The target is the MoeA C-terminal domain-containing protein from Euteleostomi.

Target sequence, possibly a single domain: MQGILDPRPTIIKARLSCDVKLDPRPEYHRCILTWHHQEPLPWAQSTGNQMSSRLMSMRSANGLLMLPPKTEQYVELHKGEVVDVMVIGRL

Starting nanobody sequence, numbered sequentially rather than by an antibody scheme: EVQLVESGGGLVQAGGSLRLSCAASGFTISDSENYWYRQAPGKEREWVAAISSDGNTGYADSVKGRFTISRDNSKNTVYLQMNSLKPEDTAVYYCNVKIKRSIWDPSRYWGQGTQVTVSS

A model of the two together, with the target as the first chain:
């Protein structure tokens, strides 16, 4: 039996913990995935843009929130919304 | 053409129940992410409940155990069953749907809202 490993990133669904404004370009934001008792989806809390100079700890991030580009009718993601997160750390 | 029509709002005494409906047309509701949000006068809109295309549900802490979101695919309709209503539940309730063709190409639609008033 031979295991063939696929290096494709793991993408999971999560629930957004706070509103996030979108950029005209697609973006990835570091986030912290947290599972709560008896909830099927984790919460994703954005810690900011990967290139940001903010003081939030980047070593605690375990995901990349995948943000679609802004459009005229879709300018932000809302709390509670199901979003896609690329897993980048040990869960 | 995507349309969302909310109904079922009204005036109810505290402790009572209401069932909101959101009838969808122009898409298949089982393929979408469905949400209820609410907004009281002078306050920001807040998330209430969600049901994913996979059937997973989620609720704001303020409504857990009292509200239930559900979906009837045969009627292309999302419901919000609201029990043990409190005056602080008074708001306009909005149905919202997100449809994704891909992670990078979502669309969002809102209903017009239905008023819920809970008297003390």
């Amino acid at each position: 039996m031979q295991g063939i490993l696929d290096p494709r990133p793991t993408i999971i669904k999560a629930r957004l913990s706070c509103d996030v404004k979108l950029d005209p370009r697609p973006e990835y934001h570091r986030c912290i995935l947290t599972w709560h008792h008896q909830e099927p989806l984790p919460w994703a809390q954005s810690t900011g843009n990967q290139m940001s100079s903010r003081l939030m700890s980047m070593r605690s991030a375990n995901g990349l929130l995948m943000l679609p580009p802004k459009t005229e009718q879709y300018v932000e993601l809302h709390k509670g919304e199901v979003v896609d997160v690329m897993v980048i750390g040990r869960l | 053409e995507v349309q969302l029509v909310e109904s079922g709002g009204g005036l109810v005494q505290a402790g009572g129940s209401l069932r909101l409906s959101c009838a969808a047309s122009g898409f298949t509701i089982s393929d979408s992410e469905n949400y209820w949000y609410r907004q009281a006068p002078g306050k920001e809109r807040e998330w209430v409940a969600a049901i994913s295309s996979d059937g997973n549900t989620g609720y704001a802490d303020s409504v857990k155990g009292r509200f239930t979101i559900s979906r009837d695919n045969s009627k292309n309709t999302v419901y919000l069953q609201m029990n043990s209503l409190k005056p602080e539940d008074t708001a306009v309730y909005y149905c919202n749907v997100k449809i994704k063709r891909s992670i990078w190409d979502p669309s969002r639609y809102w209903g017009q809202g239905t008023q819920v008033t809970v008297s003390s």

All structures and outcomes described here are computed predictions, and none has been checked by experiment.

## Trial 1: positions 104 and 108

Replacements of W to L at position 104 and R to K at position 108, both in CDR3, rank far lower than the starting design. Originally, W104 rests against target P26, Y28, M66 and L67, while R108 contacts target Y74, E76 and H78 and pairs with E81. The variant cannot be placed reliably. Both the broad indole and the branched guanidinium may matter, but their contributions are not separable here.

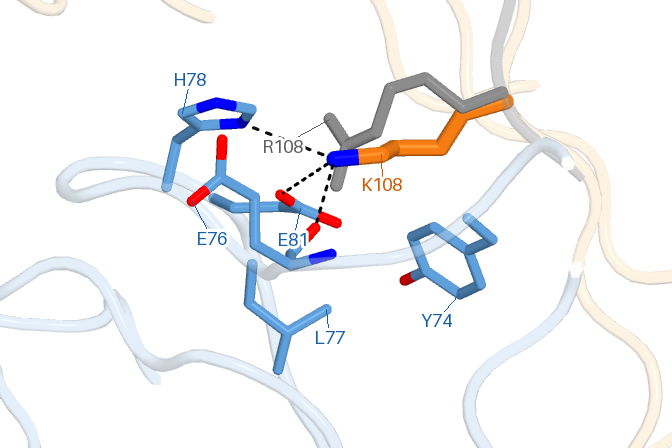
R to K at position 108 beside target Y74, E76, H78 and E81, with the old side chain gray, the new one orange and target residues blue. Each close-up shows one of several predicted models, with close polar atoms joined by dashes; a bond that most other predictions lack is treated as absent in the text.

## Trial 2: position 35

Changing Y to G at position 35, in CDR1, is predicted to be damaging. The tyrosine lies against target G80 and E81 and hydrogen-bonds to the backbone of V82. Glycine keeps none of these contacts, and binder K98 also loses its packing against target E81, suggesting that the ring supports a neighbouring interaction too.

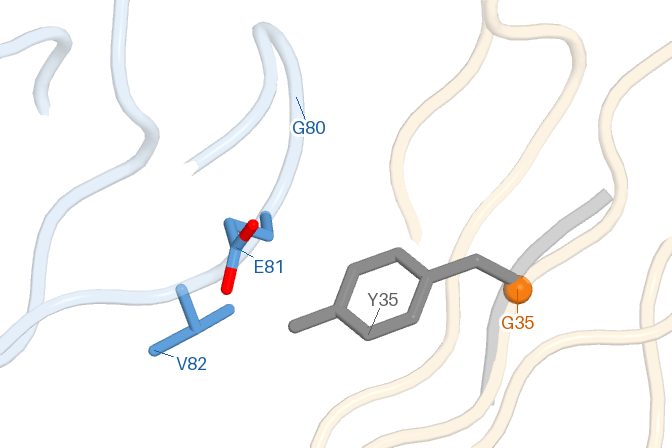
Y to G at position 35, with target G80, E81 and V82.

## Trial 3: positions 33 and 50

With E to Q at position 33 and A to E at position 50, the nanobody is expected to be a much weaker binder. In the working design, E33 of CDR1 forms a salt bridge with target K13, and A50 of CDR2 grazes target R15 and G80. No dependable arrangement emerges for the variant, so losing the bridge and crowding position 50 both remain possible causes.

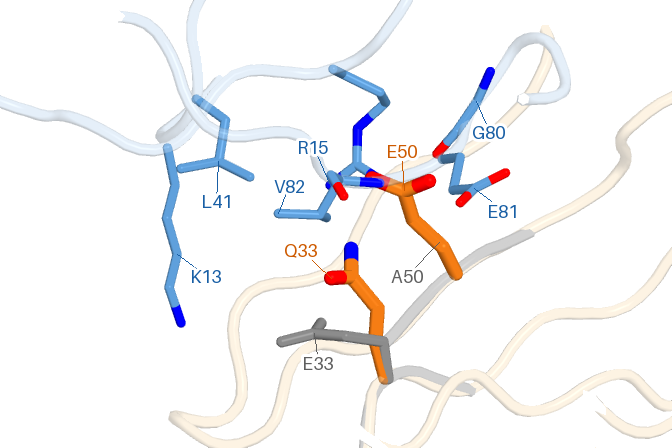
E to Q at position 33 and A to E at position 50, overlaid on the earlier pose near target K13, R15 and G80.

## Trial 4: positions 56 and 103

The combination of N to Y at position 56 and I to L at position 103 ranks lower. Beforehand, N56 in CDR2 touches target P40, and I103 in CDR3 sits against target I11, M66 and D84. The variant's placement is uncertain; either the bulky ring or leucine's different branching could disturb the fit.

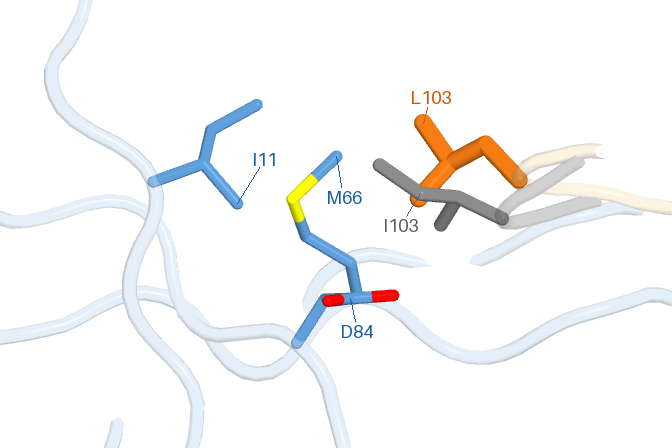
I to L at position 103, with target I11, M66 and D84.

## Trial 5: positions 54 and 104

Changing D to G at position 54 together with W to F at position 104 is computed to be unfavorable. Binder D54 has no persistent partner at this stage, whereas W104 covers the largely hydrophobic patch around target Y28 and M66. Phenylalanine may cover it less well, although the new contacts are unresolved and glycine could also loosen CDR2.

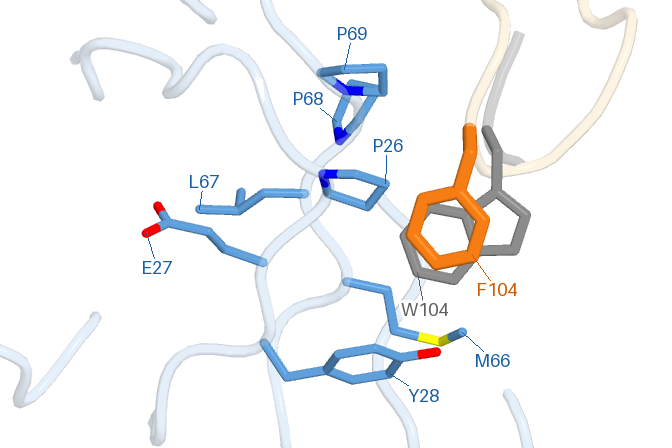
W to F at position 104, facing target P26, Y28, M66 and L67.

## Trial 6: positions 33 and 101

Replacements of E to D at position 33 and R to S at position 101 are predicted to be tolerated, with essentially no change in rank, and are not kept. The shorter D33 gives up the salt bridge to target K13 and only brushes target V82. Neither residue at CDR3 position 101 steadily engages the target. The bridge from position 33 therefore seems dispensable.

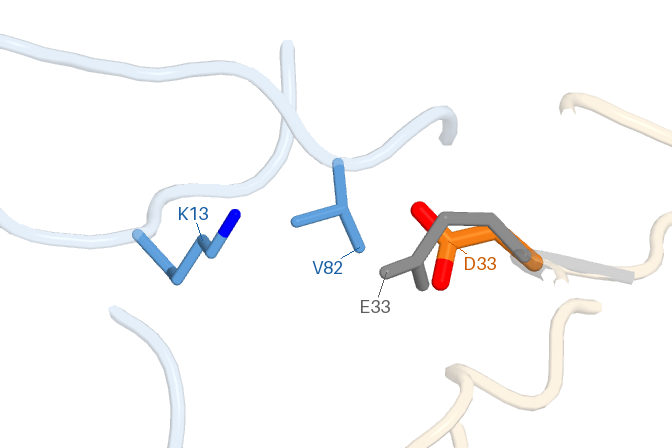
E to D at position 33, near target K13 and V82.

## Trial 7: position 104

On its own, W to M at position 104 is expected to give a weaker binder. Methionine still reaches target P26, Y28, M66 and L67, and adds P68 and P69. The range of contacts thus does not explain the decline; a rigid, flat indole plausibly fits this surface better than a flexible chain.

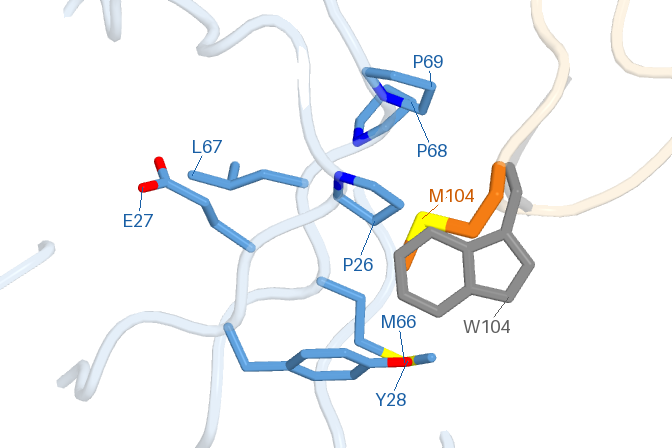
W to M at position 104, with target P26, Y28 and M66 through P69.

## Trial 8: positions 35 and 108

The modelled interface deteriorates sharply with Y to W at position 35 and R to Y at position 108. Previously, Y35 hydrogen-bonds to the backbone of target V82 and R108 forms a salt bridge with target E81. Tryptophan lacks the hydroxyl and tyrosine lacks the charge, and either loss might explain why the variant finds no well-defined position.

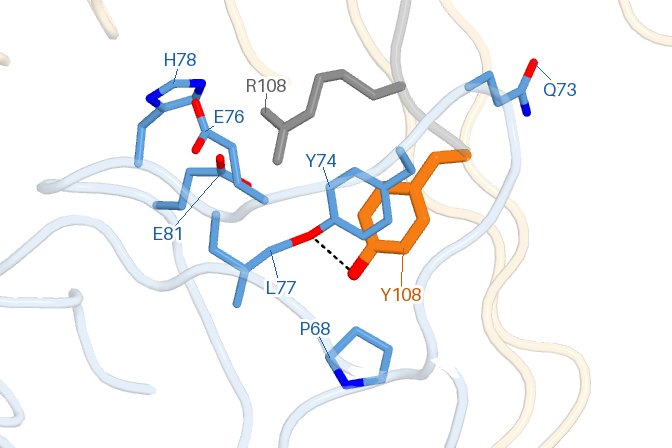
R to Y at position 108, among target Y74, E76, H78 and E81.

## Trial 9: position 98

A single replacement in CDR3, K to D at position 98, is predicted to be severely damaging. The lysine lies against target Y74, pairs with E81 and hydrogen-bonds to the V82 backbone. With aspartate, no reliable complex is obtained, probably because a short acid cannot reproduce those bonds and is repelled by target E81.

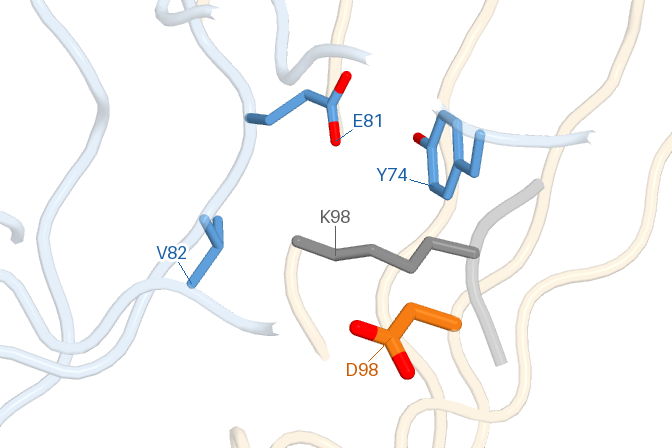
K to D at position 98, with target Y74, E81 and V82.

## Trial 10: positions 35 and 50

A variant carrying Y to V at position 35 and A to D at position 50 ranks lower. D50 turns a marginal contact with target R15 into a salt bridge, but V35 loses the tyrosine's contacts with target G80 through V82. Elsewhere, binder K100 loses its bridge to target D84, and binder E44 approaches the like-charged target D19. The new pairing apparently cannot offset these costs.

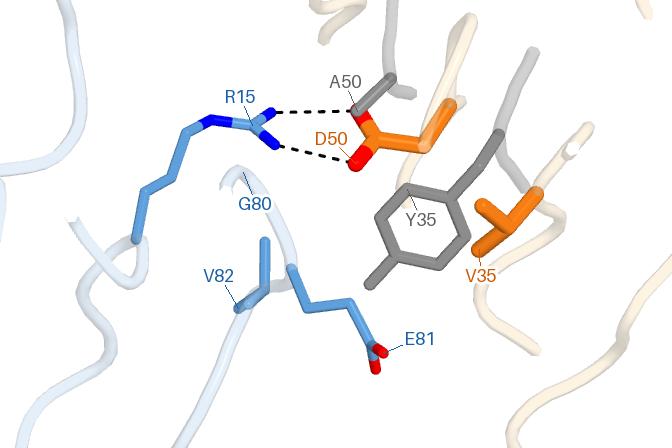
Y to V at position 35 and A to D at position 50, with target R15, G80, E81 and V82.

## Trial 11: position 57

Changing T to L at position 57, in CDR2, is computed to be favorable, and L57 enters the working design. Threonine and leucine both make only glancing contact with target R15, so the contacts do not account for the gain.

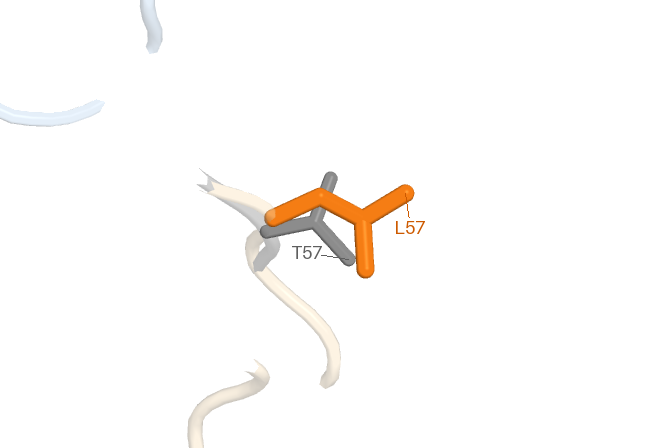
T to L at position 57, with no target residue near enough to be drawn.

## Trial 12: position 58

The adjacent replacement, G to H at position 58, ranks far below the working design. Glycine just reaches target R15, while the histidine variant has no trustworthy placement. There may be too little room for a ring, or CDR2 may need glycine's backbone freedom.

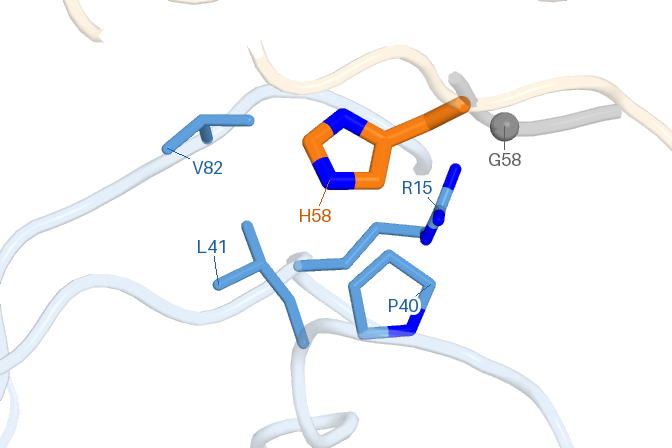
G to H at position 58, near target R15, P40, L41 and V82.

## Trial 13: positions 29 and 52

With I to V at position 29 and S to D at position 52, the modelled interface improves, and both are carried forward. Position 29, in CDR1, has no stable target contact before or after. In CDR2, D52 forms a salt bridge with target K13 where serine had no steady partner, and binder N56 gains target L41, although binder E33 and Y35 lose some packing. The charge pair is the likelier cause, but it is not tested alone.

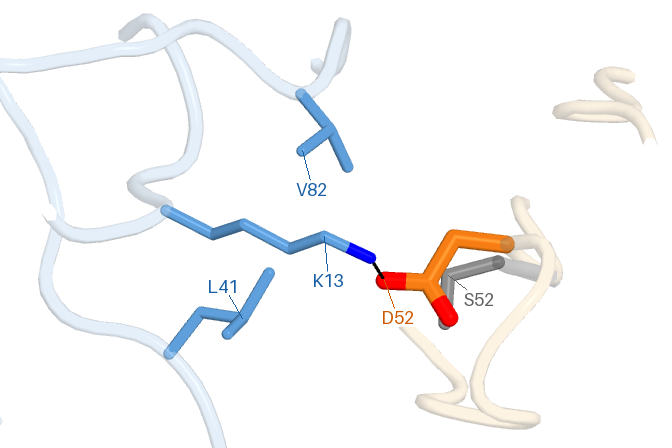
S to D at position 52, with target K13, L41 and V82.

## Trial 14: positions 56 and 104

Introducing N to M at position 56 and W to F at position 104 is expected to yield a weaker binder. M56 keeps target P40 but loses L41. F104 stays on the patch around target Y28 but loses P68, which tryptophan now reaches. Either reduction in packing could contribute.

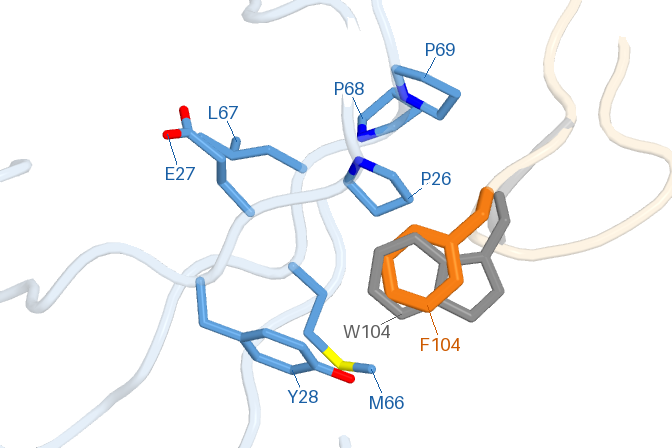
W to F at position 104, beside target P26, Y28, M66, L67 and P68.

## Trial 15: positions 35 and 54

Together, Y to N at position 35 and D to S at position 54 are computed to be strongly unfavorable. In the working design, Y35 engages target E81 and V82, and D54 now joins D52 in pairing with target K13. The variant's contacts cannot be assigned, but asparagine is probably too short to stand in for tyrosine, and serine removes a complementary charge.

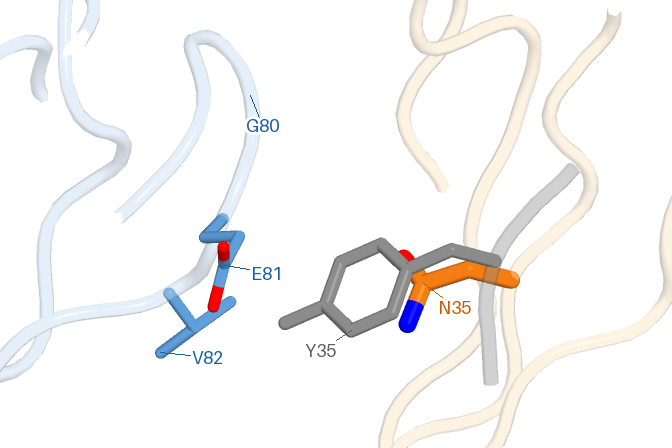
Y to N at position 35, with target G80, E81 and V82.

## Trial 16: positions 52 and 56

The design ranks lower with D to S at position 52 and N to D at position 56. S52 loses the bridge to target K13, while D56 lies against target P40 and L41 as asparagine did, gaining no charged partner. Binder E33 resumes pairing with target K13, and binder W104 loses target P68. This suggests that where an acid sits in CDR2 matters more than the loop's net charge.

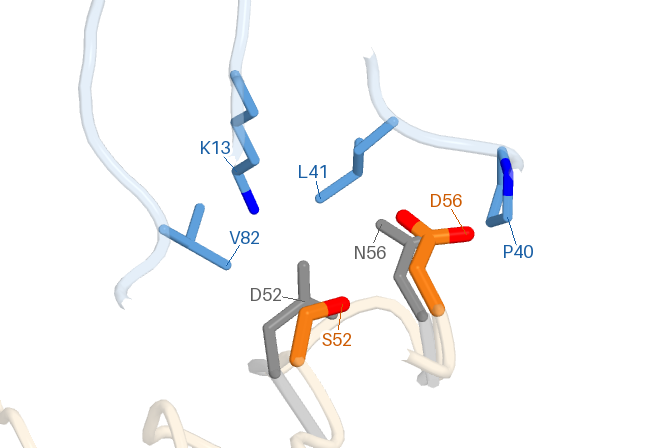
D to S at position 52 and N to D at position 56, with target K13, P40, L41 and V82.

## Trial 17: positions 105 and 106

In CDR3, D to N at position 105 and P to S at position 106 are predicted to be advantageous, and both join the working design. N105 lightly touches target P68, where aspartate had no steady contact, and S106 keeps target Y74 while releasing P68. Binder S107 and R108 gain packing and a backbone hydrogen bond, respectively, with target Q73. Removing proline may let the loop settle there, though the lost charge could also contribute.

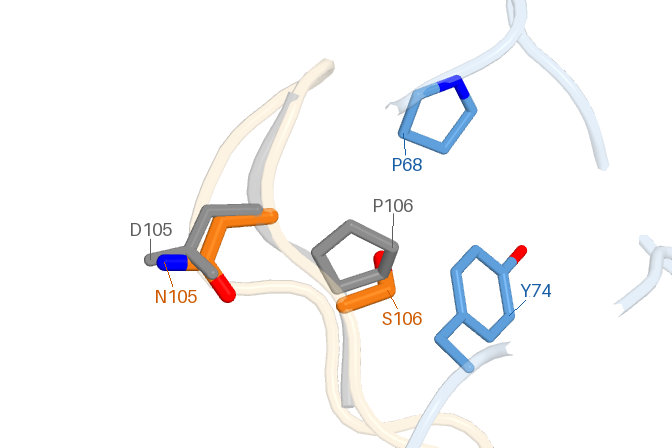
D to N at position 105 and P to S at position 106, near target P68 and Y74.

## Trial 18: positions 52 and 103

A much weaker binder is expected from D to W at position 52 combined with I to W at position 103. Beforehand, D52 engages target K13 and V82, and I103 fits against target I11, M66 and D84. The variant adopts no convincing orientation, plausibly because a salt bridge is removed and the large rings overfill their sites.

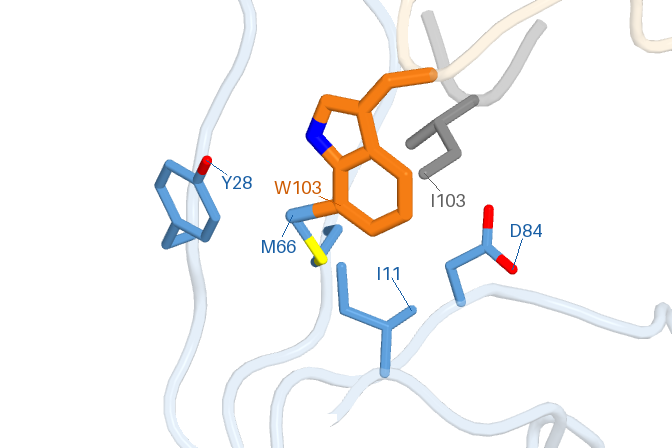
I to W at position 103, with target I11, Y28, M66 and D84.

## Trial 19: positions 53 and 105

The modelled interface deteriorates greatly with S to A at position 53 and N to F at position 105. A53 loses serine's faint contact with target K13, and F105 skims target T71 instead of P68. Further away, binder I103 loses packing against target I11 and D84, as does binder D52 against target V82. These peripheral positions may therefore act by shaping their loops.

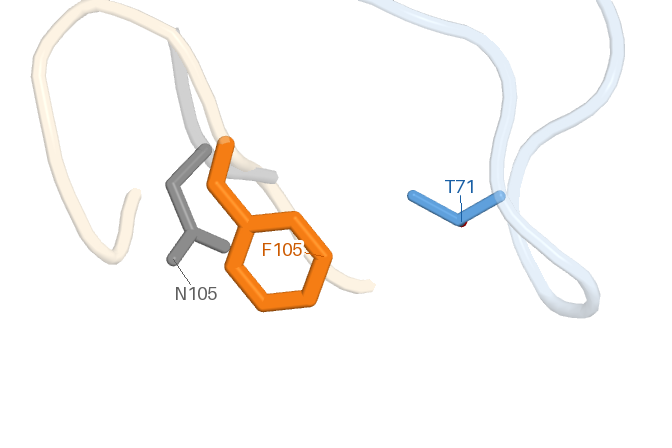
N to F at position 105, beside target T71.

## The resulting design

The best design overall is that of trial 17, which combines V29, D52, L57, N105 and S106 and ranks far higher than the starting nanobody.

Final sequence: EVQLVESGGGLVQAGGSLRLSCAASGFTVSDSENYWYRQAPGKEREWVAAIDSDGNLGYADSVKGRFTISRDNSKNTVYLQMNSLKPEDTAVYYCNVKIKRSIWNSSRYWGQGTQVTVSS

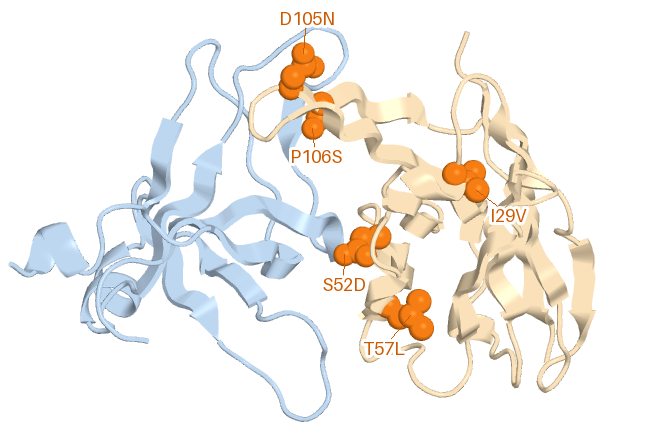
The whole final complex, with the target pale blue, the binder pale orange and side chains that differ from the start as orange spheres.

The predictions favor a binder that joins closely fitted hydrophobic packing to well-placed charges. In CDR3, they favor tryptophan at position 104 over target P26, Y28 and M66 through P68, with isoleucine at 103 beside target I11. Positive side chains face the target's acids, binder K98 and R108 meeting E81 and binder K100 meeting D84. Asparagine and serine at 105 and 106 are favored as a pair, accompanying new contacts with target Q73.

Outside CDR3, the preference is for tyrosine at 35, reaching the backbone of target V82, and aspartates at 52 and 54 facing target K13. Leucine at 57 helps for reasons the contacts leave open. Framework residues also carry the modelled interface, notably Y37 against target H78 and W47 against target R15 and W43, although no trial varies them.

Single replacements argue most directly against an acid at 98, histidine at 58, glycine at 35 and methionine at 104. Paired replacements add less certain warnings against other substitutes at 35, 104 and 108, and against large aromatic rings at 52, 56, 103 and 105. An added contact or salt bridge is not enough by itself, and the predictions favor additions that leave the central aromatic and charged residues in place.